The C-terminal domain of a Bacteroidota GreA/GreB transcription elongation factor protein presents a chemically mixed site. Aliphatic and aromatic side chains lie beside loops rich in polar groups and exposed backbone, so a binder has to cover the greasy surface without burying hydrogen-bonding groups that have no partner. All structures and binding effects described here came from a structure prediction model, not from laboratory measurement.

Target sequence: MAKKSTGLKEPKKSLKEKRNEKKLKRRKRKLSNVKISNKMIVSVLDFEELMRLIRSVESHCSTHFRAIQQLKANLLLADRVQPHEIPPDVVTMNSFVQLQRNDPTELNFCIQLVYPEYGNIRDHKVSVFSALGVAIFLRHIGDEVMYETWKTNNKVTITDIPFQPESNDNENWENLKIYTD

Starting design, a 63-residue minibinder with three helices: MENFIRLMAIMFEIFEEVAKEYPDGSLSFEELQEEMMKKFKKRMGGIVLTEKEKQAFFTLFPY

A model of the two together, with the target as the first chain:
């Protein structure tokens, strides 16, 4: 029973220790590319507002649009949390998102994920109801997503989230939204 | 907001109609926009969309 230099972890983990392990896991996902829980997590504010908008669309149109139905399904599957509990590597409403195309002849790009009324191609504001918007919403840095547009099937990788409102709980995202093209 | 959502739902329906008429994707993005606006004017009796509304709608169908 000699004293040992082993890496034995404390056997009695509290719930707080479990939360700390989750934070560490989140940091390591960028470094290891090891599959970790990919559970979608949505803030209650984004959930409620997006569901309200989806119900409004459904009340005006009987057509079931694939992107909106996918968005609805994702919202219902996601765990709902308070805004301050959203991981910093999750794409949320009003986030700025850096995307990399798989085609080396196309440029990488940065967009802001916005509510539908604020969509603006020249300002790089992408509606959450678009195919791209639905594909990236609630996804993580490092995720590869596919979406269909008018002429093509597309694939992009989420490489960064330069601004996430929940991580910057102040008015900075509103200032970014004010700029024009 | 509710009026914008109603117009957006109509534009989704119009997009589906244009996609059925041109299933091979033969239209450019500009031609798609022209076809969609033509159908919109026919349905909506001359309602004129603002530039902001056009930009918001055509963000839904990026090229």
């Amino acid at each position: 029973m000699a004293k040992k230099s082993t890496g034995l972890k404390e056997p009695k983990k509290s719930l707080k220790e479990k939360r700390n392990e989750k934070k560490l896991k989140r940091r390591k996902r960028k470094l290891s590319n090891v599959k970790i829980s990919n559970k979608m997590i949505v803030s209650v504010l984004d959930f409620e507002e997006l569901m309200r908008l989806i119900r409004s669309v459904e009340s005006h149109c009987s057509t079931h649009f694939r992107a909106i139905q996918q968005l609805k399904a994702n919202l219902l599957l996601a765990d709902r949390v308070q805004p301050h509990e959203i991981p910093p590597d999750v794409v949320t409403m009003n986030s700025f998102v850096q995307l990399q195309r798989n085609d080396p002849t196309e440029l990488n790009f940065c967009i802001q994920l916005v509510y539908p009324e604020y969509g603006n191609i020249r300002d790089h504001k992408v509606s959450v109801f678009s195919a791209l918007g639905v594909a990236i919403f609630l996804r993580h840095i490092g995720d590869e997503v596919m979406y269909e547009t008018w002429k093509t099937n597309n694939k992009v990788t989420i490489t960064d989230i330069p601004f996430q409102p929940e991580s910057n709980d102040n008015e900075n995202w509103e200032n970014l939204k004010i700029y024009t093209d | 907001m509710e009026n914008f959502i109603r117009l957006m739902a109509i534009m989704f329906e119009i997009f589906e109609e244009v996609a059925k008429e041109y299933p091979d994707g033969s239209l450019s993005f500009e031609e798609l926009q022209e076809e969609m606006m033509k159908k919109f004017k026919k349905r909506m009796g001359g309602i004129v969309l603002t530039e902001k509304e056009k930009q918001a709608f055509f963000t839904l169908f990026p090229y």

## Mutant 1: Gln55→Asn

The binder's Gln55, in helix 3, lay against the target's Asn120 and hydrogen-bonded to it. Shortening it to Asn was predicted to improve binding, and this mutant became the best design so far. Asn55 kept the contact but lost the hydrogen bond. That bond was apparently dispensable, though the contacts did not explain the gain.

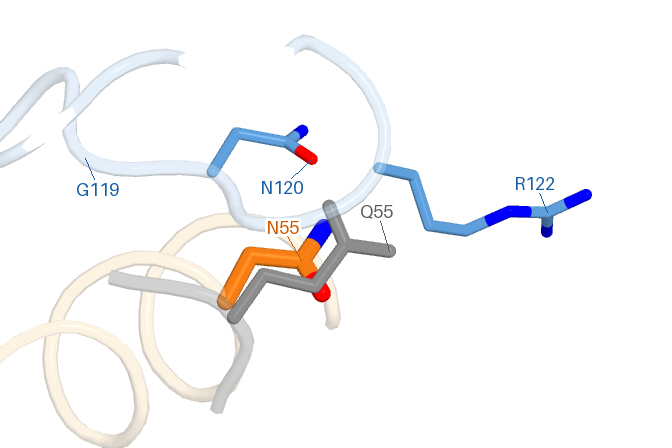
Gln55→Asn near the target's Gly119, Asn120 and Arg122, with the old side chain gray, the new one orange and target residues blue. The close-ups each come from a single predicted structure, whose polar contacts are dashed; the text follows the consensus of the predictions, so the two can differ.

## Mutant 2: Glu13→Val, Ala56→Ser, Leu60→Tyr

In helix 1, Glu13 grazed the target's His60 and Cys61. In helix 3, Ala56 met the target's Glu117 and shared a backbone hydrogen bond with Gly119, while Leu60 rested on the target's Phe129. The mutant ranked far lower and was dropped.

Val13 made only faint contact, Ser56 hydrogen-bonded to the target backbone at Glu117 and Gly119, and Tyr60 spread across the target's Ser127, Phe129 and Ser130. The binder's Phe29 and Tyr63 lost contacts. Larger, more polar side chains may have unseated helix 3, but no single change could be blamed.

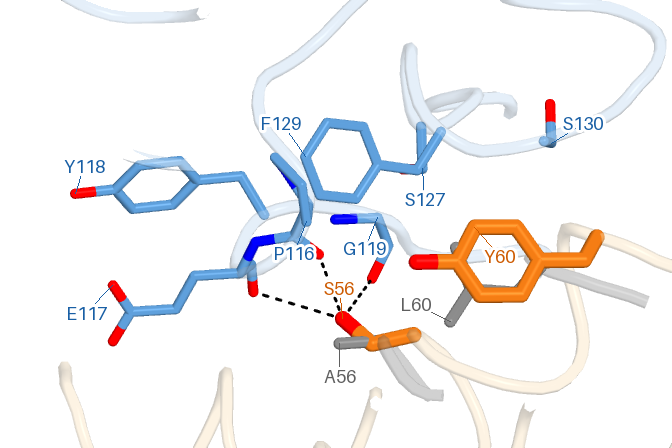
Leu60→Tyr and Ala56→Ser with the target's Glu117, Gly119, Ser127, Phe129 and Ser130.

## Mutant 3: Met1→Ser

The binder's N-terminal Met1 leaned on the target's Glu117. With Ser there, the design was more likely to bind, by the model, and the change was kept. Ser1 hydrogen-bonded to Glu117 through its backbone. A small polar residue plausibly suited this acidic neighbor better than a long hydrophobic one.

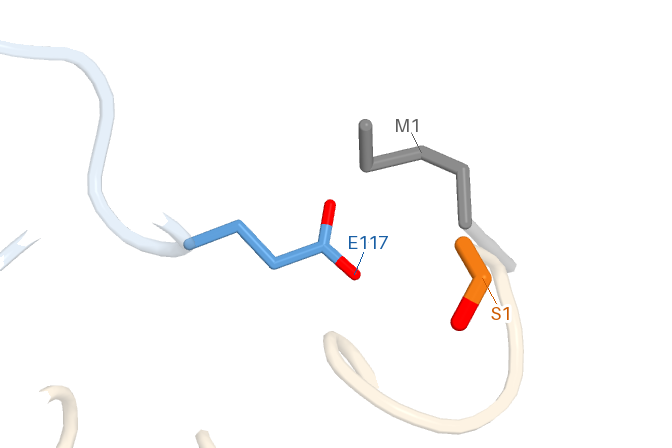
Met1→Ser beside the target's Glu117.

## Mutant 4: Glu2→Gln, Phe4→Asn, Leu32→Trp

Glu2 hydrogen-bonded to the target's Ser56 and His60, Phe4 covered its Pro116 and Glu117, and Leu32, in helix 2, touched its Trp150. Together the changes were expected to hurt badly, and they were discarded. The model could not place this binder with confidence, so no new contacts could be read. Losing the Phe4 ring or crowding position 32 were both plausible causes.

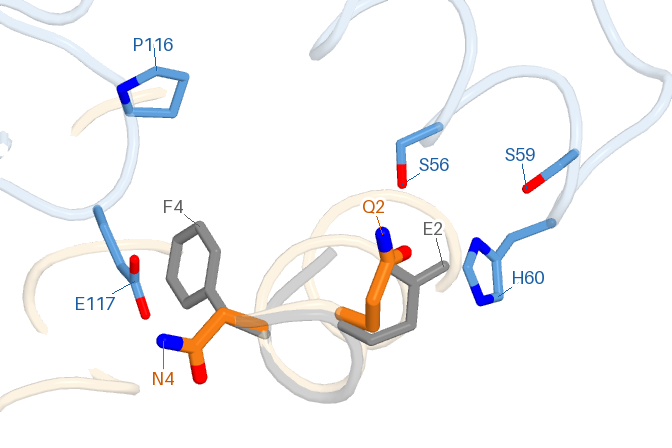
Glu2→Gln and Phe4→Asn, laid onto the earlier design's pose, near the target's Ser56, His60, Pro116 and Glu117.

## Mutant 5: Glu16→Ser, Leu27→Tyr, Phe61→Glu

Glu16 lay along the target's Phe65. Leu27, in a binder loop, touched the target's Trp150 and bonded to it through the backbone, while Phe61 skimmed the target's Thr149 and Trp150. This combination ranked much worse and was set aside.

Ser16 scarcely reached Phe65, Tyr27 kept the Trp150 contact without the hydrogen bond, and Glu61 settled against Trp150. Replacing an aromatic ring with a charge beside that indole may have been costly, although the change was never tested alone.

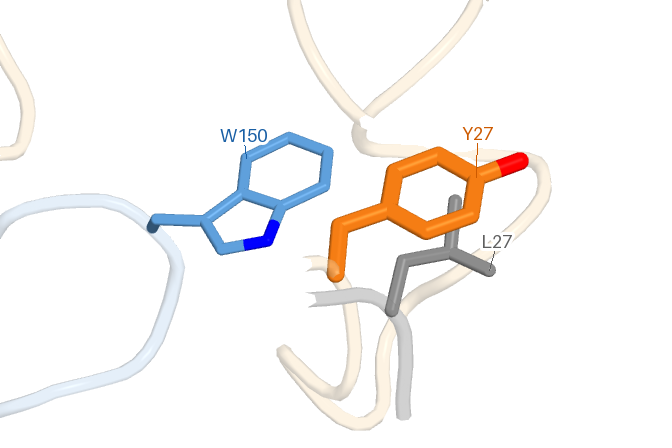
Leu27→Tyr next to the target's Trp150.

## Mutant 6: Phe12→Ile

Phe12, in helix 1, sat against the target's Phe65 and Ile68. Ile left the ranking essentially unchanged and was not adopted here. It retained only the Phe65 contact, while the binder's Phe15 and Phe61 also closed on that ring, perhaps compensating for the smaller side chain. The binder's Tyr63 lost its backbone hydrogen bonds to the target's Ala131 and Leu132 with no net penalty.

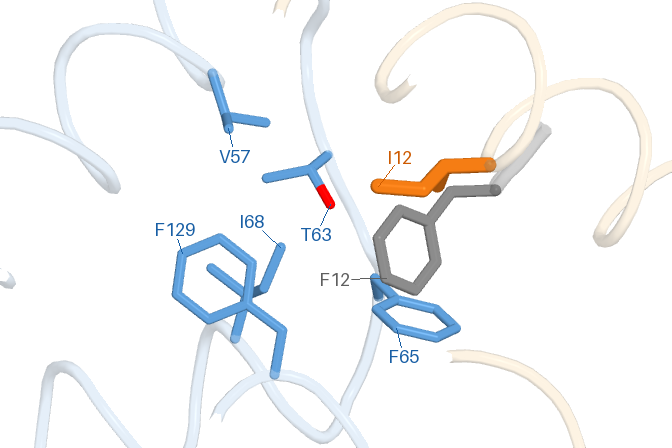
Phe12→Ile among the target's Val57, Phe65, Ile68 and Phe129.

## Mutant 7: Glu16→Leu, Asp24→Gln, Ala56→Glu

Glu16 contacted the target's Phe65, the loop residue Asp24 brushed its Lys151, and Ala56 fitted against its Glu117 and Gly119. The changes were predicted to impair binding severely, and none was kept.

Leu16 reached the target's Thr63 and Phe65, and Gln24 hydrogen-bonded to its Thr149, Thr152 and Asn153. Glu56, however, made only glancing contact and lost the backbone bond to Gly119. A long acidic side chain near the target's Glu117 may have cost more than the new bonds supplied.

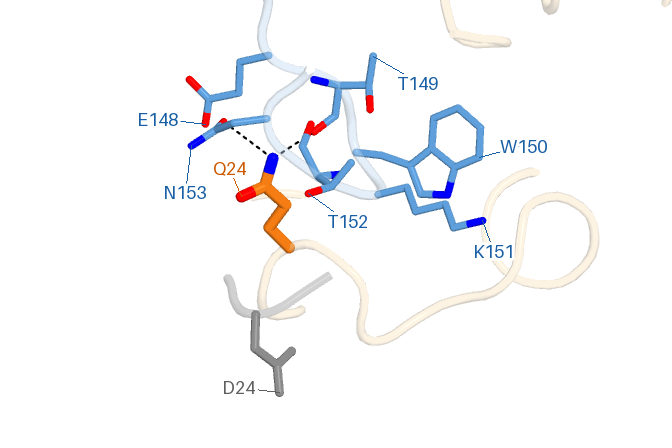
Asp24→Gln, with the old binder laid onto the new pose, beside the target's Thr149, Lys151, Thr152 and Asn153.

## Mutant 8: Glu2→Asp, Phe12→Tyr, Asn55→Asp

Glu2 bonded to the target's Ser56 and His60, Phe12 met its Phe65 and Ile68, and Asn55 touched its Asn120. The mutant ranked lower, so the best design so far stood.

The shorter Asp2 lost its hydrogen bonds. Tyr12 added one to the backbone of the target's Phe129, and Asp55 formed a salt bridge with its Arg122. These new pairings may not have repaid the cost of stripping water from polar groups, but their effects could not be separated.

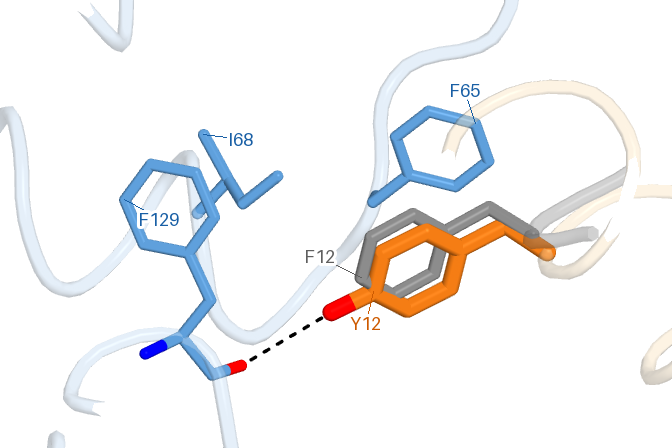
Phe12→Tyr with the target's Phe65, Ile68 and Phe129.

## Mutant 9: Asn55→Asp, Leu60→Ala, Tyr63→His

Asn55 adjoined the target's Asn120 and Leu60 its Phe129. The C-terminal Tyr63 rested on the target's Val126 and Leu132, with backbone bonds to Ala131 and Leu132. By the model, this mutant was far less likely to bind, and it was rejected.

Asp55 again paired with the target's Arg122, but Ala60 and His63 made only marginal contact. Removing hydrophobic bulk from the end of the binder probably loosened its hold.

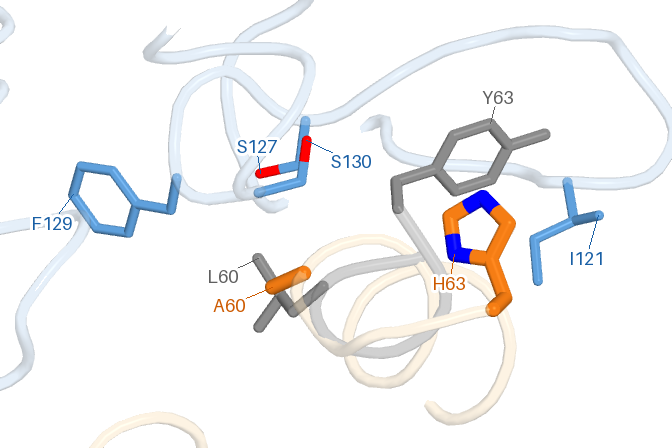
Tyr63→His and Leu60→Ala, with the old binder laid onto the new pose, near the target's Ile121, Ser127, Phe129 and Ser130.

## Mutant 10: Leu60→Ala

Here only Leu60, the binder's contact with the target's Phe129, was changed. Ala was expected to hurt and was not kept. Its methyl group hardly reached the target's Ser127, Phe129 and Ser130, and the binder's Tyr63 lost contacts too. Leucine seemed to fill space that alanine could not. The drop was smaller than in mutant 9, suggesting that the other changes there had added to the damage.

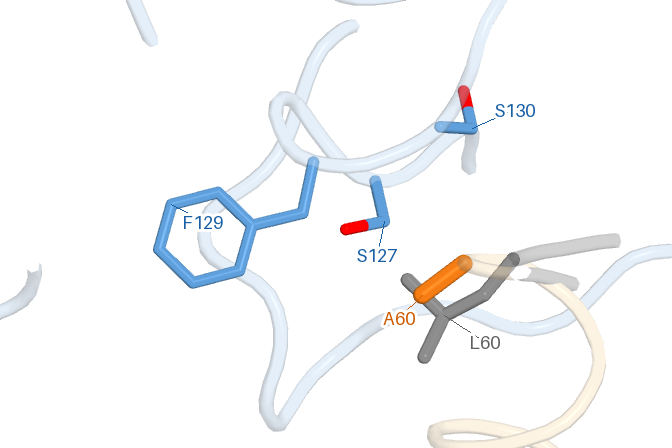
Leu60→Ala facing the target's Ser127, Phe129 and Ser130.

## Mutant 11: Ser28→Thr

The loop residue Ser28 lay at the fringe of the target's Trp150. Thr ranked about the same, so Ser stayed. The new side chain only brushed the target's Trp150 and Lys151, as might be expected of a conservative change at the rim.

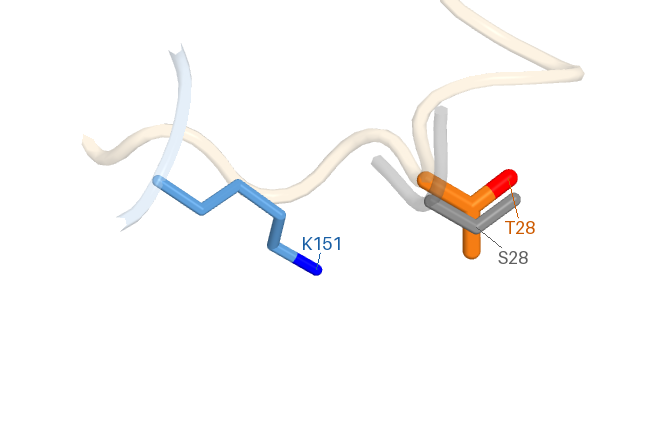
Ser28→Thr near the target's Lys151.

## Mutant 12: Ala9→Gly, Glu16→Asn, Pro62→Leu

Ala9 lightly touched the target's His60, Cys61 and Phe65, and Glu16 lay on Phe65. Pro62, at the end of helix 3, grazed the target's Ile121 and Thr149. The mutant ranked higher and became the best design so far.

Gly9 and Asn16 made only slight contact, whereas Leu62 pressed against Ile121. That hydrophobic pairing was a plausible source of the gain, though it was not isolated. The binder's Glu2 lost its bond to the target's Ser56, which evidently was not essential.

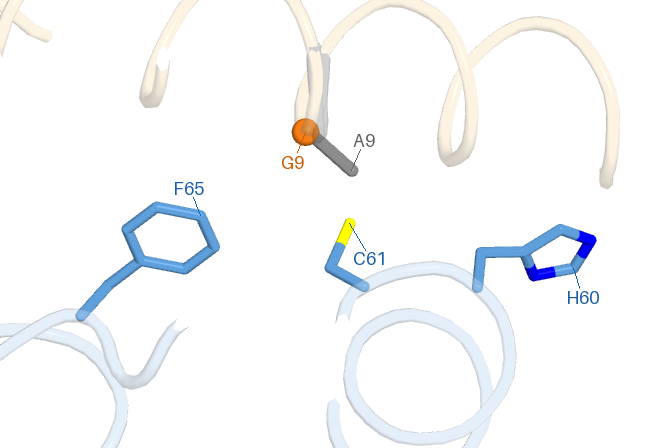
Ala9→Gly opposite the target's His60, Cys61 and Phe65.

## Mutant 13: Phe12→Ile, Glu13→Asp, Leu32→Met

Phe12 contacted the target's Phe65 and Ile68, Glu13 skimmed its Thr63 and Phe65, and Leu32 met its Trp150. The set was predicted to improve binding and was carried forward.

Ile12 nestled against the target's Cys61 and Phe65, and Met32 stayed on Trp150. Asp13 hydrogen-bonded to both the backbone and side chains of the target's Ser62 and Thr63, and the binder's Asn16 also bonded to Thr63. A short carboxylate suits a loop offering amide and hydroxyl donors. Since Ile12 alone had been neutral in an earlier design, this network was the likeliest explanation, though the credit remained shared.

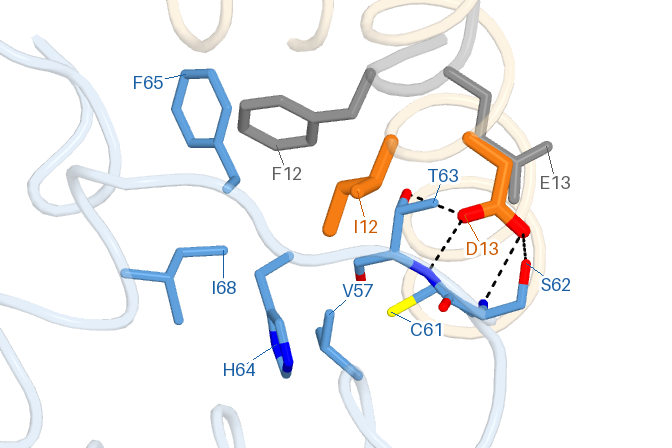
Phe12→Ile and Glu13→Asp along the target's Cys61, Ser62, Thr63 and Phe65.

## Mutant 14: Arg6→Lys, Phe29→Val, Tyr63→Trp

Arg6 lay against the target's His60, Phe29 in helix 2 just reached its Trp150, and Tyr63 now rested on its Ile121. The changes made no appreciable difference to predicted binding and were left out. Each replacement preserved the old contact, which may explain the tolerance, and Trp63 added a backbone bond to the target's Leu132 without evident benefit.

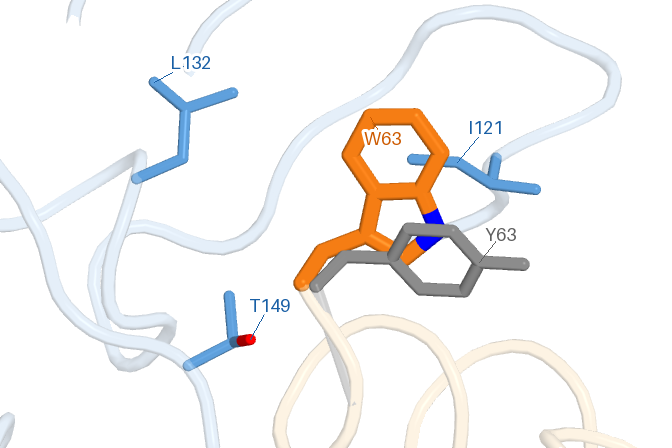
Tyr63→Trp with the target's Ile121, Leu132 and Thr149.

## Mutant 15: Tyr22→Asn, Phe29→Glu, Met37→Leu

The binder's Tyr22 and Met37 had no lasting target contact, and Phe29 only grazed the target's Trp150. The mutant ranked level with the best design so far and did not replace it. Asn22 and Leu37 remained away from the target and Glu29 stayed peripheral, probably leaving the interface little affected.

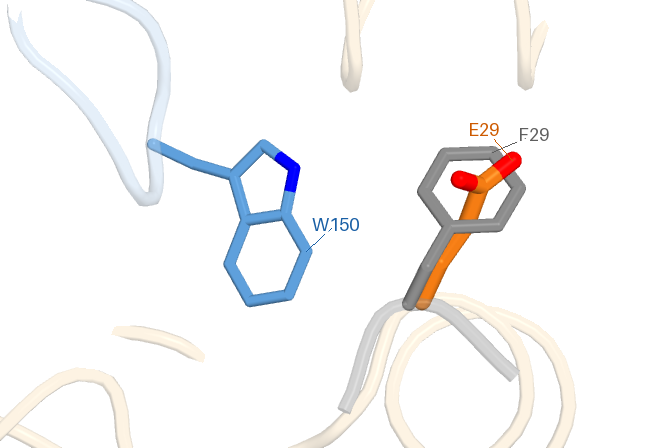
Phe29→Glu near the target's Trp150.

## The final design

Mutant 13 was the overall best. It ranked far higher than the start and had a confidently predicted interface. It carried Met1→Ser, Ala9→Gly, Phe12→Ile, Glu13→Asp, Glu16→Asn, Leu32→Met, Gln55→Asn and Pro62→Leu.

Final sequence: SENFIRLMGIMIDIFNEVAKEYPDGSLSFEEMQEEMMKKFKKRMGGIVLTEKEKNAFFTLFLY

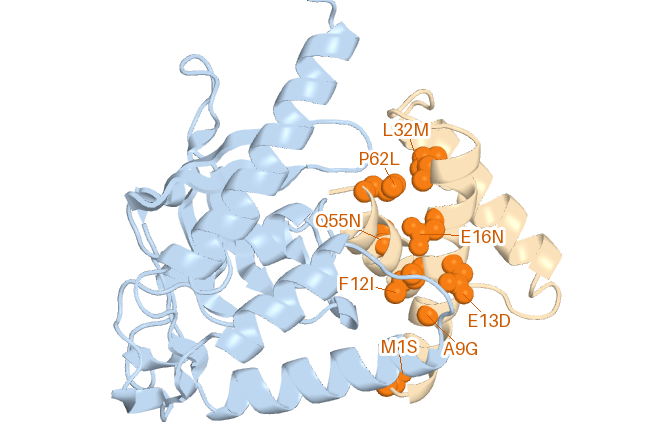
The final complex, with the target pale blue, the binder pale orange and side chains that differ from the start as orange spheres.

## What the predictions favor

The predictions favored a hydrophobic center. The binder's Phe4, Ile5 and Met8 covered the target's Leu53, Val57, Pro116 and Phe129, while binder positions 12, 15, 60 and 61 surrounded the target's Phe65. The binder's Phe15, Met32 and Leu62 met the target's Trp150. Position 60 preferred Leu to Ala, and position 12 accepted Phe or Ile.

At the edges, the predictions favored short polar residues: Ser1 by the target's Glu117, Asn55 by its Asn120 and, with less direct evidence, Asp13 and Asn16 along its Ser62–His64 loop. The binder's Ala56 and Thr59 held helix 3 against the target backbone from Gly119 to Ile121. Binder positions 22, 28, 29 and 37 tolerated the changes tried.

The clearest thing to avoid was trimming Leu60 to Ala. Larger residues at binder position 56, Asp at 55, and polar replacements for Phe4 or Phe61 appeared only in lower-ranked combinations, so they were suspect rather than individually shown to hurt. Extra hydrogen bonds or a salt bridge did not by themselves guarantee better predicted binding.